Sequence changes in a minibinder against an Enterococcus Fido domain-containing protein

The target was a Fido domain-containing protein from Enterococcus.

Target sequence: MNVAELDLVTRFVLEKKANLHGGIYHLTQVEMAYNSNRIEGSRISEKQTALIFENNILPPAESGEATKLDDIKETENHFKGFDYVIDHIEEPLSNDFIKELHRILKRGTTDENNPLTPVGEFKLVQNMIGFGYDEVETTAPEEVTEKMTELLAHYENSKKQSLVEIADFHVKYERIHPFADGNGRTGRLIMFKECLRHNIMPFVIKDVDREFYYRGLSNWGTENNYLLDTLGINQDMYEQFLKKMKFTGSVHQ

Starting binder sequence: SAERAEFMEKLYQIALLLDGGAISLDDFPPDEAALIRRALDDPDNVSDAEIDRFLVIADRVLAGIKRRIAEEGPLSVDQQMQLLYENMGKPPQ

Predicted starting complex, target first:
Amino acid sequence: MNVAELDLVTRFVLEKKANLHGGIYHLTQVEMAYNSNRIEGSRISEKQTALIFENNILPPAESGEATKLDDIKETENHFKGFDYVIDHIEEPLSNDFIKELHRILKRGTTDENNPLTPVGEFKLVQNMIGFGYDEVETTAPEEVTEKMTELLAHYENSKKQSLVEIADFHVKYERIHPFADGNGRTGRLIMFKECLRHNIMPFVIKDVDREFYYRGLSNWGTENNYLLDTLGINQDMYEQFLKKMKFTGSVHQ
Amino acid sequence: SAERAEFMEKLYQIALLLDGGAISLDDFPPDEAALIRRALDDPDNVSDAEIDRFLVIADRVLAGIKRRIAEEGPLSVDQQMQLLYENMGKPPQ
Repeated sequence: MNVAELDLVTRFVLEKKANLHGGIYHLTQVEMAYNSNRIEGSRISEKQTALIFENNILPPAESGEATKLDDIKETENHFKGFDYVIDHIEEPLSNDFIKELHRILKRGTTDENNPLTPVGEFKLVQNMIGFGYDEVETTAPEEVTEKMTELLAHYENSKKQSLVEIADFHVKYERIHPFADGNGRTGRLIMFKECLRHNIMPFVIKDVDREFYYRGLSNWGTENNYLLDTLGINQDMYEQFLKKMKFTGSVHQ
Repeated sequence: SAERAEFMEKLYQIALLLDGGAISLDDFPPDEAALIRRALDDPDNVSDAEIDRFLVIADRVLAGIKRRIAEEGPLSVDQQMQLLYENMGKPPQ
């Protein structure tokens, strides 16, 4: 029996069920949650993320700064969102899937108590994106369901979903910006899911690469290589991680 | 069959724990270690009676791992950060 040849999706499921620590599942969970939350402004450190995952303990920040309760909840919720993605790899993208992932990611945050920031439902109030550049309007709240339905139909009816189609979906999803908050984390988990679903090497977008990632999002359509190069570099890094872990399987069977 | 599917799933979980060093065959009674070794070497030729016995052993092992984590904690934070550094390409702190 050669566990190195198990496909990555199966490896995630079995490592979780076995409570294997220090494996591919464990390290991916911590790395994904830390970087994705950090990109969105969380001040939870990687060390803190690791301890929340393993021990349900929050150590003091090394800086001495106070820790926001929502940042802790969003870290815990990211672990649950990742598990939801892994448990539903074969499920095609739909509005219901994306809303449920958002509900998991935002459960227990202060947004749940605010009727203007619905959790697990599309936004009610106009929002803006800019990714470090001049902010522009997103899809108006009354148009979101139609635009998301059109985007999903286009994506799911495509002849293939390569990294290019996955990136195109991700950017167009972000430009619609369908939720009051949590669009980035939801979108990055969807991108990870769809890579696995379509047998494409996944990646973790690192917070240290945030400016390149944002440049990529902003320039999609005019210079696609800014995003694709950033994703490709992180894909290569994730593949090197898997090689160091002695993984030799496919991504998904 | 459903029982054979459960057997294969739990056999892979045990194999992952052995490969990762979380358990060792040296920690089992000789008859249990022999069954685990035979199941790993030739899973297609394990009898239904041996599958039933293996599932009891596997459930005990998996429950023991959960209990050890709850009582002793998992990896220390320094161990986790070292694994991230070594495997995910992070610079040292």

All structures and binding outcomes described here were computed, and none was measured experimentally.

(1) Our model suggested that L16Q with K66L hindered recognition of the target. In the parent, here the starting design, Leu16 of the binder's first helix lay against the target's Val3, Arg11, Leu14 and Glu15, whereas Lys66 of the third helix only grazed target Asn19. The variant could not be placed reliably on the target, so its contacts were unknown. A polar amide replacing a well-surrounded leucine seemed the likelier cause, although the swaps were not separated. The parent was kept.

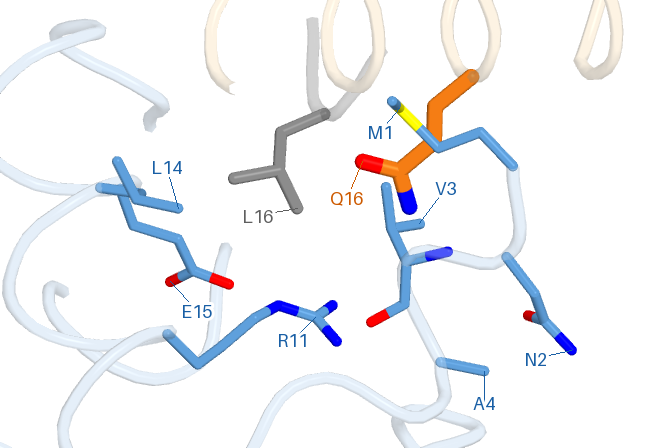
L16Q, with the variant laid onto the earlier design's pose near target Val3, Arg11, Leu14 and Glu15; in the close-ups the old side chain is gray, the new one orange and the target's residues blue. Here and below, any dashes link polar atoms that lie close in one sampled model; the text counts only contacts that most of the models share.

(2) According to the model, Q13F likely diminished binding. Gln13, in the binder's first helix, had rested against the target's Lys17 and Ala18, and with phenylalanine there the prediction settled on no dependable arrangement of the complex. A broad, rigid ring may have fitted poorly where a flexible chain had lain, but no contacts were available to confirm this. The swap was discarded.

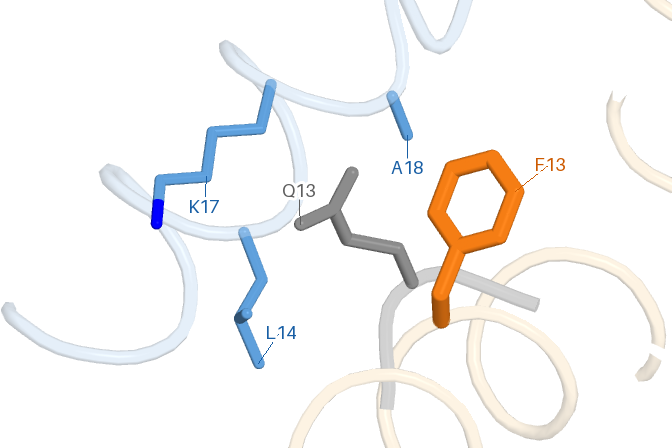
Q13F beside target Leu14, Lys17 and Ala18.

(3) With L17R and N87L engineered into it, the binder was predicted to be an essentially unchanged partner. In the first helix, Leu17 had touched the target's Ala18 and Leu20; arginine kept the Leu20 contact and hydrogen-bonded to the Ala18 backbone. In the fourth helix, Leu87 met target Phe241 and Met245, as asparagine had, and also reached Lys244. Binder Asp19 gained a salt bridge to target Arg11, while binder Glu9, Gln13 and Ile69 each lost some packing. Gains and losses may have cancelled, and the parent stayed in place.

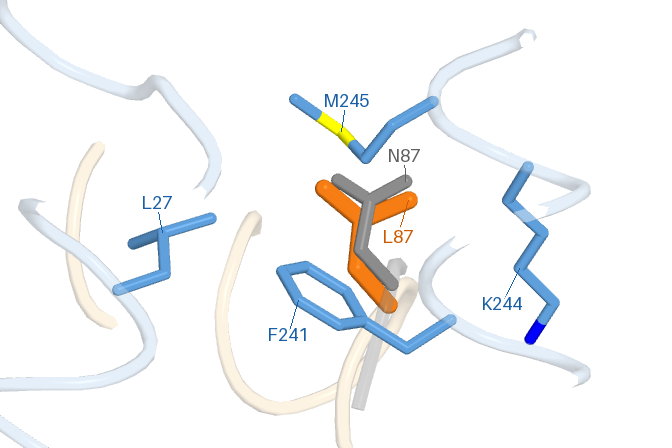
N87L among target Leu27, Phe241, Lys244 and Met245.

(4) For Q13M, the computed verdict was far better. Methionine preserved the contacts that the binder's Gln13 had made with target Lys17 and Ala18, and extended them to Leu14. It is unbranched and flexible like glutamine, but nonpolar, which plausibly suited a patch formed by leucine, alanine and the hydrocarbon stem of lysine. Since phenylalanine had fared worse here, shape appeared to matter as well as hydrophobicity. This variant became the parent.

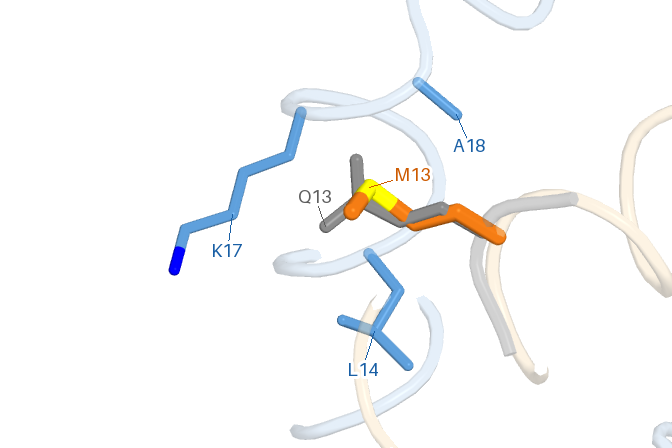
Q13M beside target Leu14, Lys17 and Ala18.

(5) The model suggested that Q80T with M88F, both in the fourth helix, enhanced recognition. Gln80 had lain against the target's His26, Ala50 and Glu54; the shorter threonine stayed on His26 and formed a hydrogen bond to Glu54. Phe88 retained methionine's contacts with target Glu31 and Phe241 and its backbone hydrogen bond to Lys206, but no longer touched Leu27. Among shifts elsewhere, binder Asp78 gained a salt bridge to target Lys47. The threonine hydroxyl or the pairing of aromatic rings could have helped, but neither swap could be credited alone. Both were carried forward.

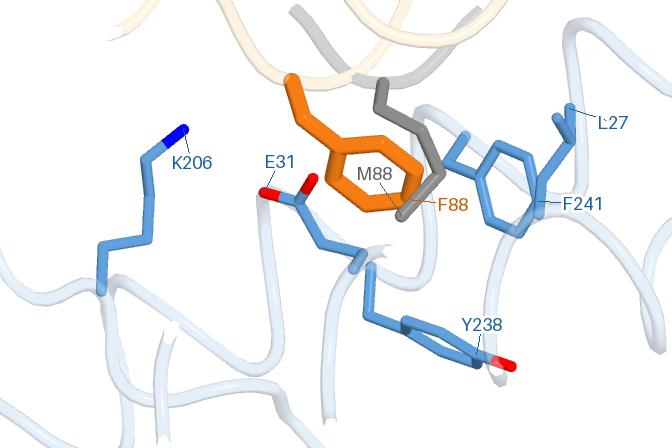
M88F among target Leu27, Glu31, Lys206, Tyr238 and Phe241.

(6) From the model's output, K66Y with L83Y likely diminished binding. Tyr66 only brushed the target's Asn19, as lysine had, and Tyr83 in the fourth helix met the same target residues as leucine, Gly22 and Leu27. The larger rings thus found no new partners, and the unchanged contacts did not explain the decline. Neither swap was kept.

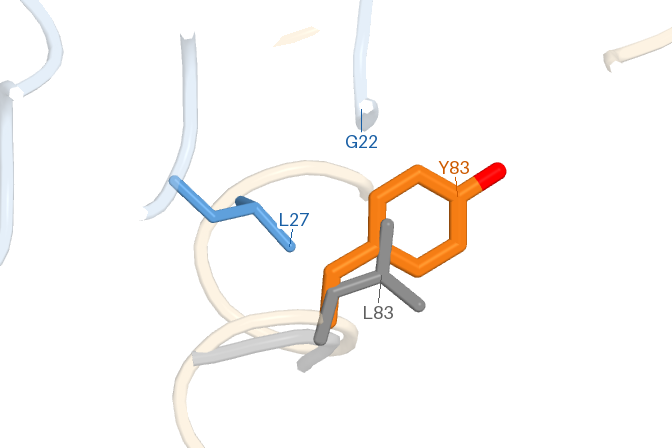
L83Y next to target Gly22 and Leu27.

(7) Once I65N was introduced, the binder was predicted to be a tighter partner. Ile65, in the third helix, had simply leaned on the target's Asn19. Asparagine instead hydrogen-bonded to the backbone of Ala18 and Asn19, where a target helix gives way to a loop. Backbone groups at a helix end often lack partners, so a short amide probably served them better than a hydrocarbon could. Binder Lys66 also settled against Asn19, while binder Pro74 lost touch with target Ile57. The variant became the parent.

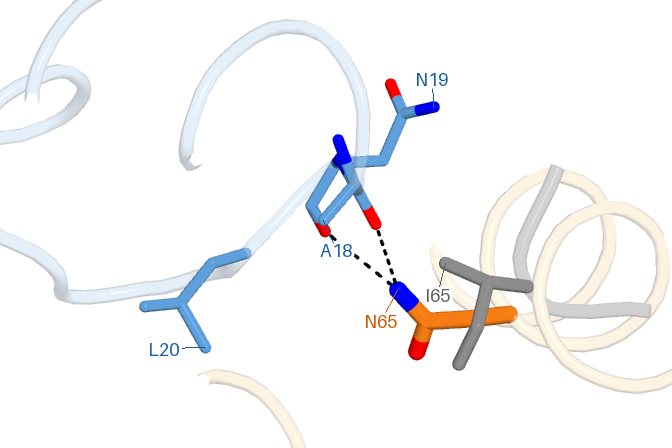
I65N beside target Ala18, Asn19 and Leu20.

(8) For L62K, the computed verdict was far worse. Leu62, also in the third helix, had covered the target's Ala18. Lysine gave up that contact and lay against target Lys17, hydrogen-bonding to its backbone. The new bond evidently did not compensate, perhaps because a nonpolar contact was lost and a positive charge was brought near another lysine. Leucine was retained.

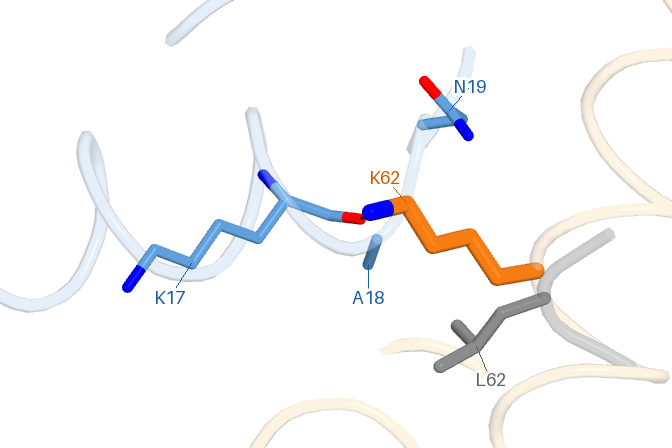
L62K near target Lys17, Ala18 and Asn19.

(9) Our model suggested that L84I had little effect on recognition. Leu84, in the fourth helix, had contacted the target's Leu27, Val30 and Glu46, and isoleucine reached only the latter pair. Meanwhile, binder Ser76 gained a backbone hydrogen bond to target His21, and binder Val77 met target Glu54. The site appeared to tolerate a differently branched side chain of the same size, but the parent was not replaced.

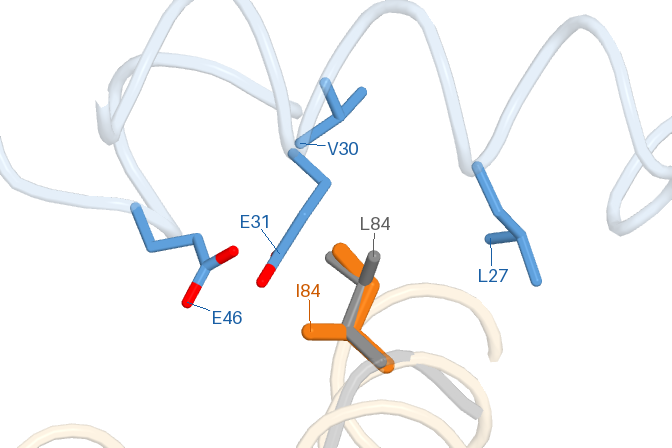
L84I among target Leu27, Val30, Glu31 and Glu46.

(10) By the model's account, A15W likely diminished binding. Ala15, in the first helix, had scarcely reached the target's Met1 and Val3, whereas tryptophan pressed against both. Binder Leu16 and Asp19, however, lost their contacts with Val3, even as Tyr12 gained one, and binder Ser76 lost a hydrogen bond to target Glu54. The added bulk seemed to rearrange the packing around the target's N-terminus without improving it. The swap was dropped.

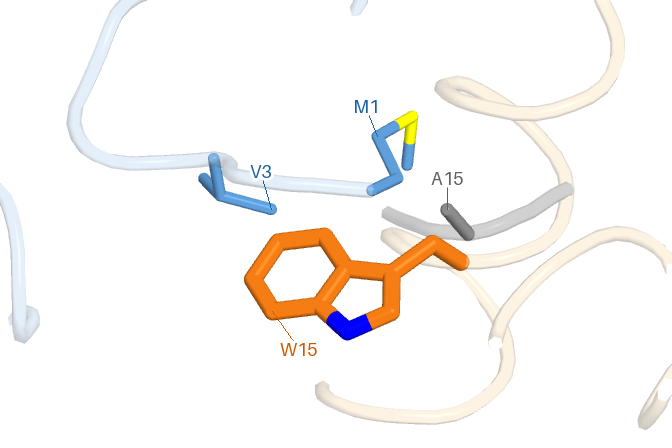
A15W next to target Met1 and Val3.

(11) With L16V and L84A built in, the binder was predicted to be a looser partner. Val16 still touched the target's Val3, Leu14 and Glu15 but fell short of Arg11, and Ala84 barely reached the target surface that leucine had covered. Binder Glu9 and Met13 also lost contact with target Leu14, although binder Asp19 formed a salt bridge with Arg11. Shortening both leucines probably left the interface underfilled, with the share of each unknown. The parent was kept.

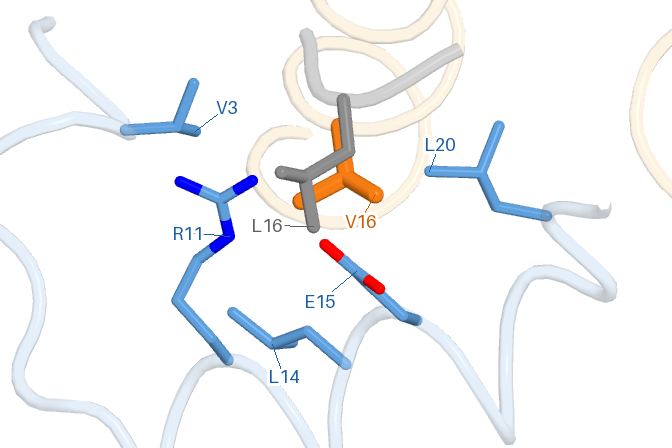
L16V among target Val3, Arg11, Leu14, Glu15 and Leu20.

(12) For A15V with L16E, the computed verdict was far worse. Val15 made firmer contact than alanine with the target's Met1 and Val3 and, as with tryptophan, binder Asp19 lost Val3. Glu16 formed a salt bridge with target Arg11, but abandoned Leu14 and sat close to the like charge of Glu15. Repulsion and lost nonpolar packing plausibly outweighed the salt bridge, though the valine may have contributed. Both swaps were discarded.

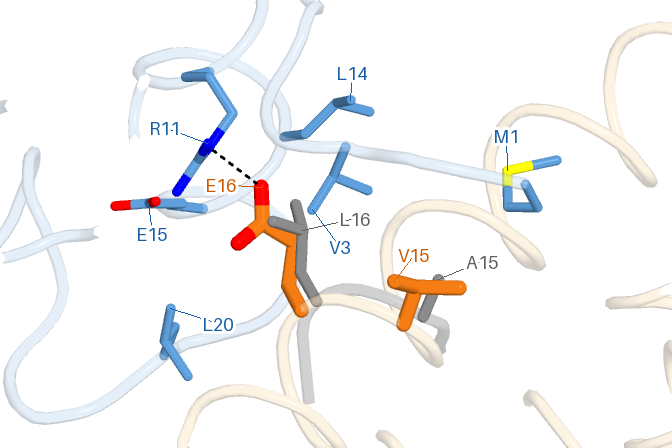
L16E and A15V near target Met1, Val3, Arg11, Leu14 and Glu15.

(13) The model suggested that I69M left recognition about the same. Ile69, in the third helix, had rested on the target's His21 and made a backbone hydrogen bond to Asn55, whereas methionine only skimmed Asn19 and Asn55. That these losses cost so little implied that the position bore little of the interface. The parent was unchanged.

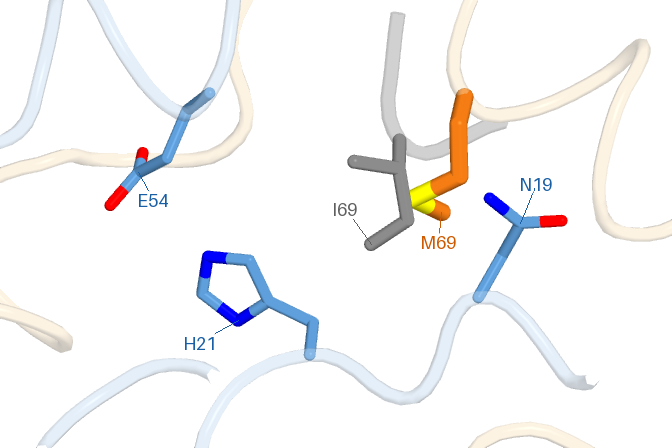
I69M near target Asn19, His21 and Glu54.

(14) According to the model, I69V with P74G likely enhanced binding. Val69 kept the contact with target His21 but not the hydrogen bond to Asn55. In the binder loop before the fourth helix, Pro74 had hardly touched target Leu51; now Gly74 and its neighbour Leu75 both made backbone hydrogen bonds to target Glu54, and Leu75 lay against His21. The binder's Ser76 lost its bond to Glu54, and its Asp78 lost the salt bridge to Lys47. Glycine offers flexibility and a backbone NH that proline lacks, which may have let the loop engage the glutamate, although the swap was not tested alone. The variant became the parent.

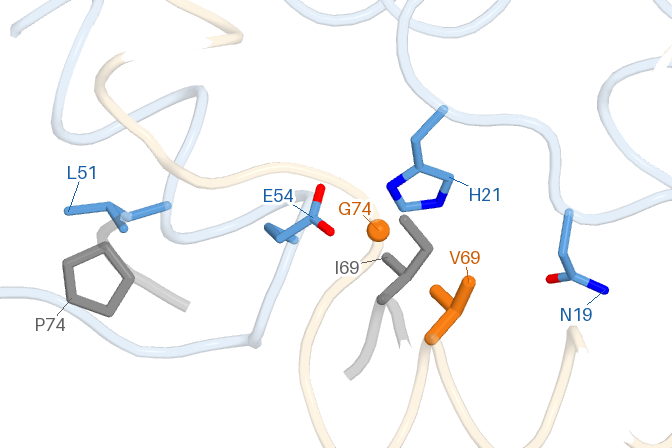
I69V and P74G near target Asn19, His21, Leu51 and Glu54.

(15) With M81Q and L83V engineered into its fourth helix, the binder was predicted to be a looser partner. Met81 had spanned the target's Glu46 and Lys47, but glutamine met only Lys47. Val83 kept target Leu27 and lost Gly22. Binder Thr80 gained a contact with target Ala50, which apparently did not offset the reduced nonpolar coverage. The effects of the swaps could not be separated, and neither was kept.

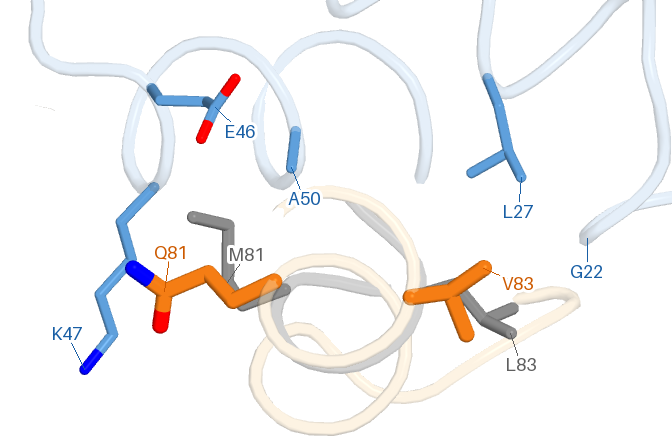
M81Q and L83V near target Gly22, Leu27, Glu46, Lys47 and Ala50.

The best design overall was variant 14, which carried Q13M, I65N, I69V, P74G, Q80T and M88F. It was predicted to bind far better than the starting design, and its interface was modelled with confidence.

Final binder sequence: SAERAEFMEKLYMIALLLDGGAISLDDFPPDEAALIRRALDDPDNVSDAEIDRFLVIADRVLAGNKRRVAEEGGLSVDQTMQLLYENFGKPPQ

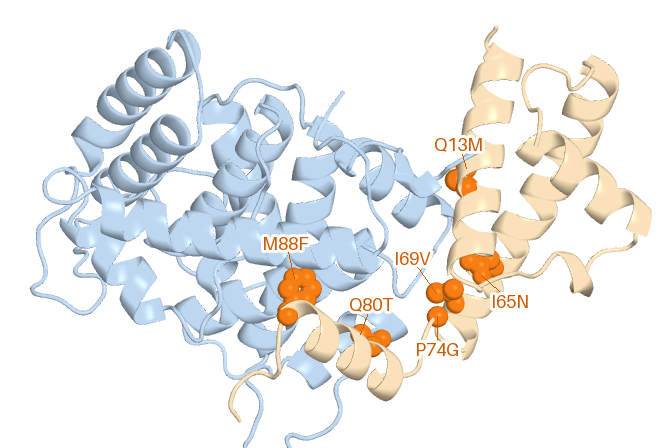
The whole final complex, with the target in pale blue, the binder in pale orange and the side chains that differ from the start as orange spheres.

Taken together, the predictions favored nonpolar side chains of moderate size over the target's Val3, Leu14 and Ala18: a flexible methionine at binder position 13 and leucines at 16 and 62, with a small alanine at 15. Along the fourth helix they favored Met81, Leu83 and leucine or isoleucine at 84, covering the target surface around Leu27, Val30, Glu46 and Lys47, with Thr80 and Phe88 supported only as a pair. Polar groups were favored where they met a suitable partner, as with binder Asn65 at the backbone of target Ala18 and Asn19, and the backbone of the Gly74 loop, introduced together with Val69, at target Glu54. They disfavored large rings at binder positions 13 and 15 and lysine at 62. On the less direct evidence of paired swaps, they also disfavored a smaller, polar or acidic residue at 16, glutamine at 81, tyrosine or valine at 83, and alanine at 84.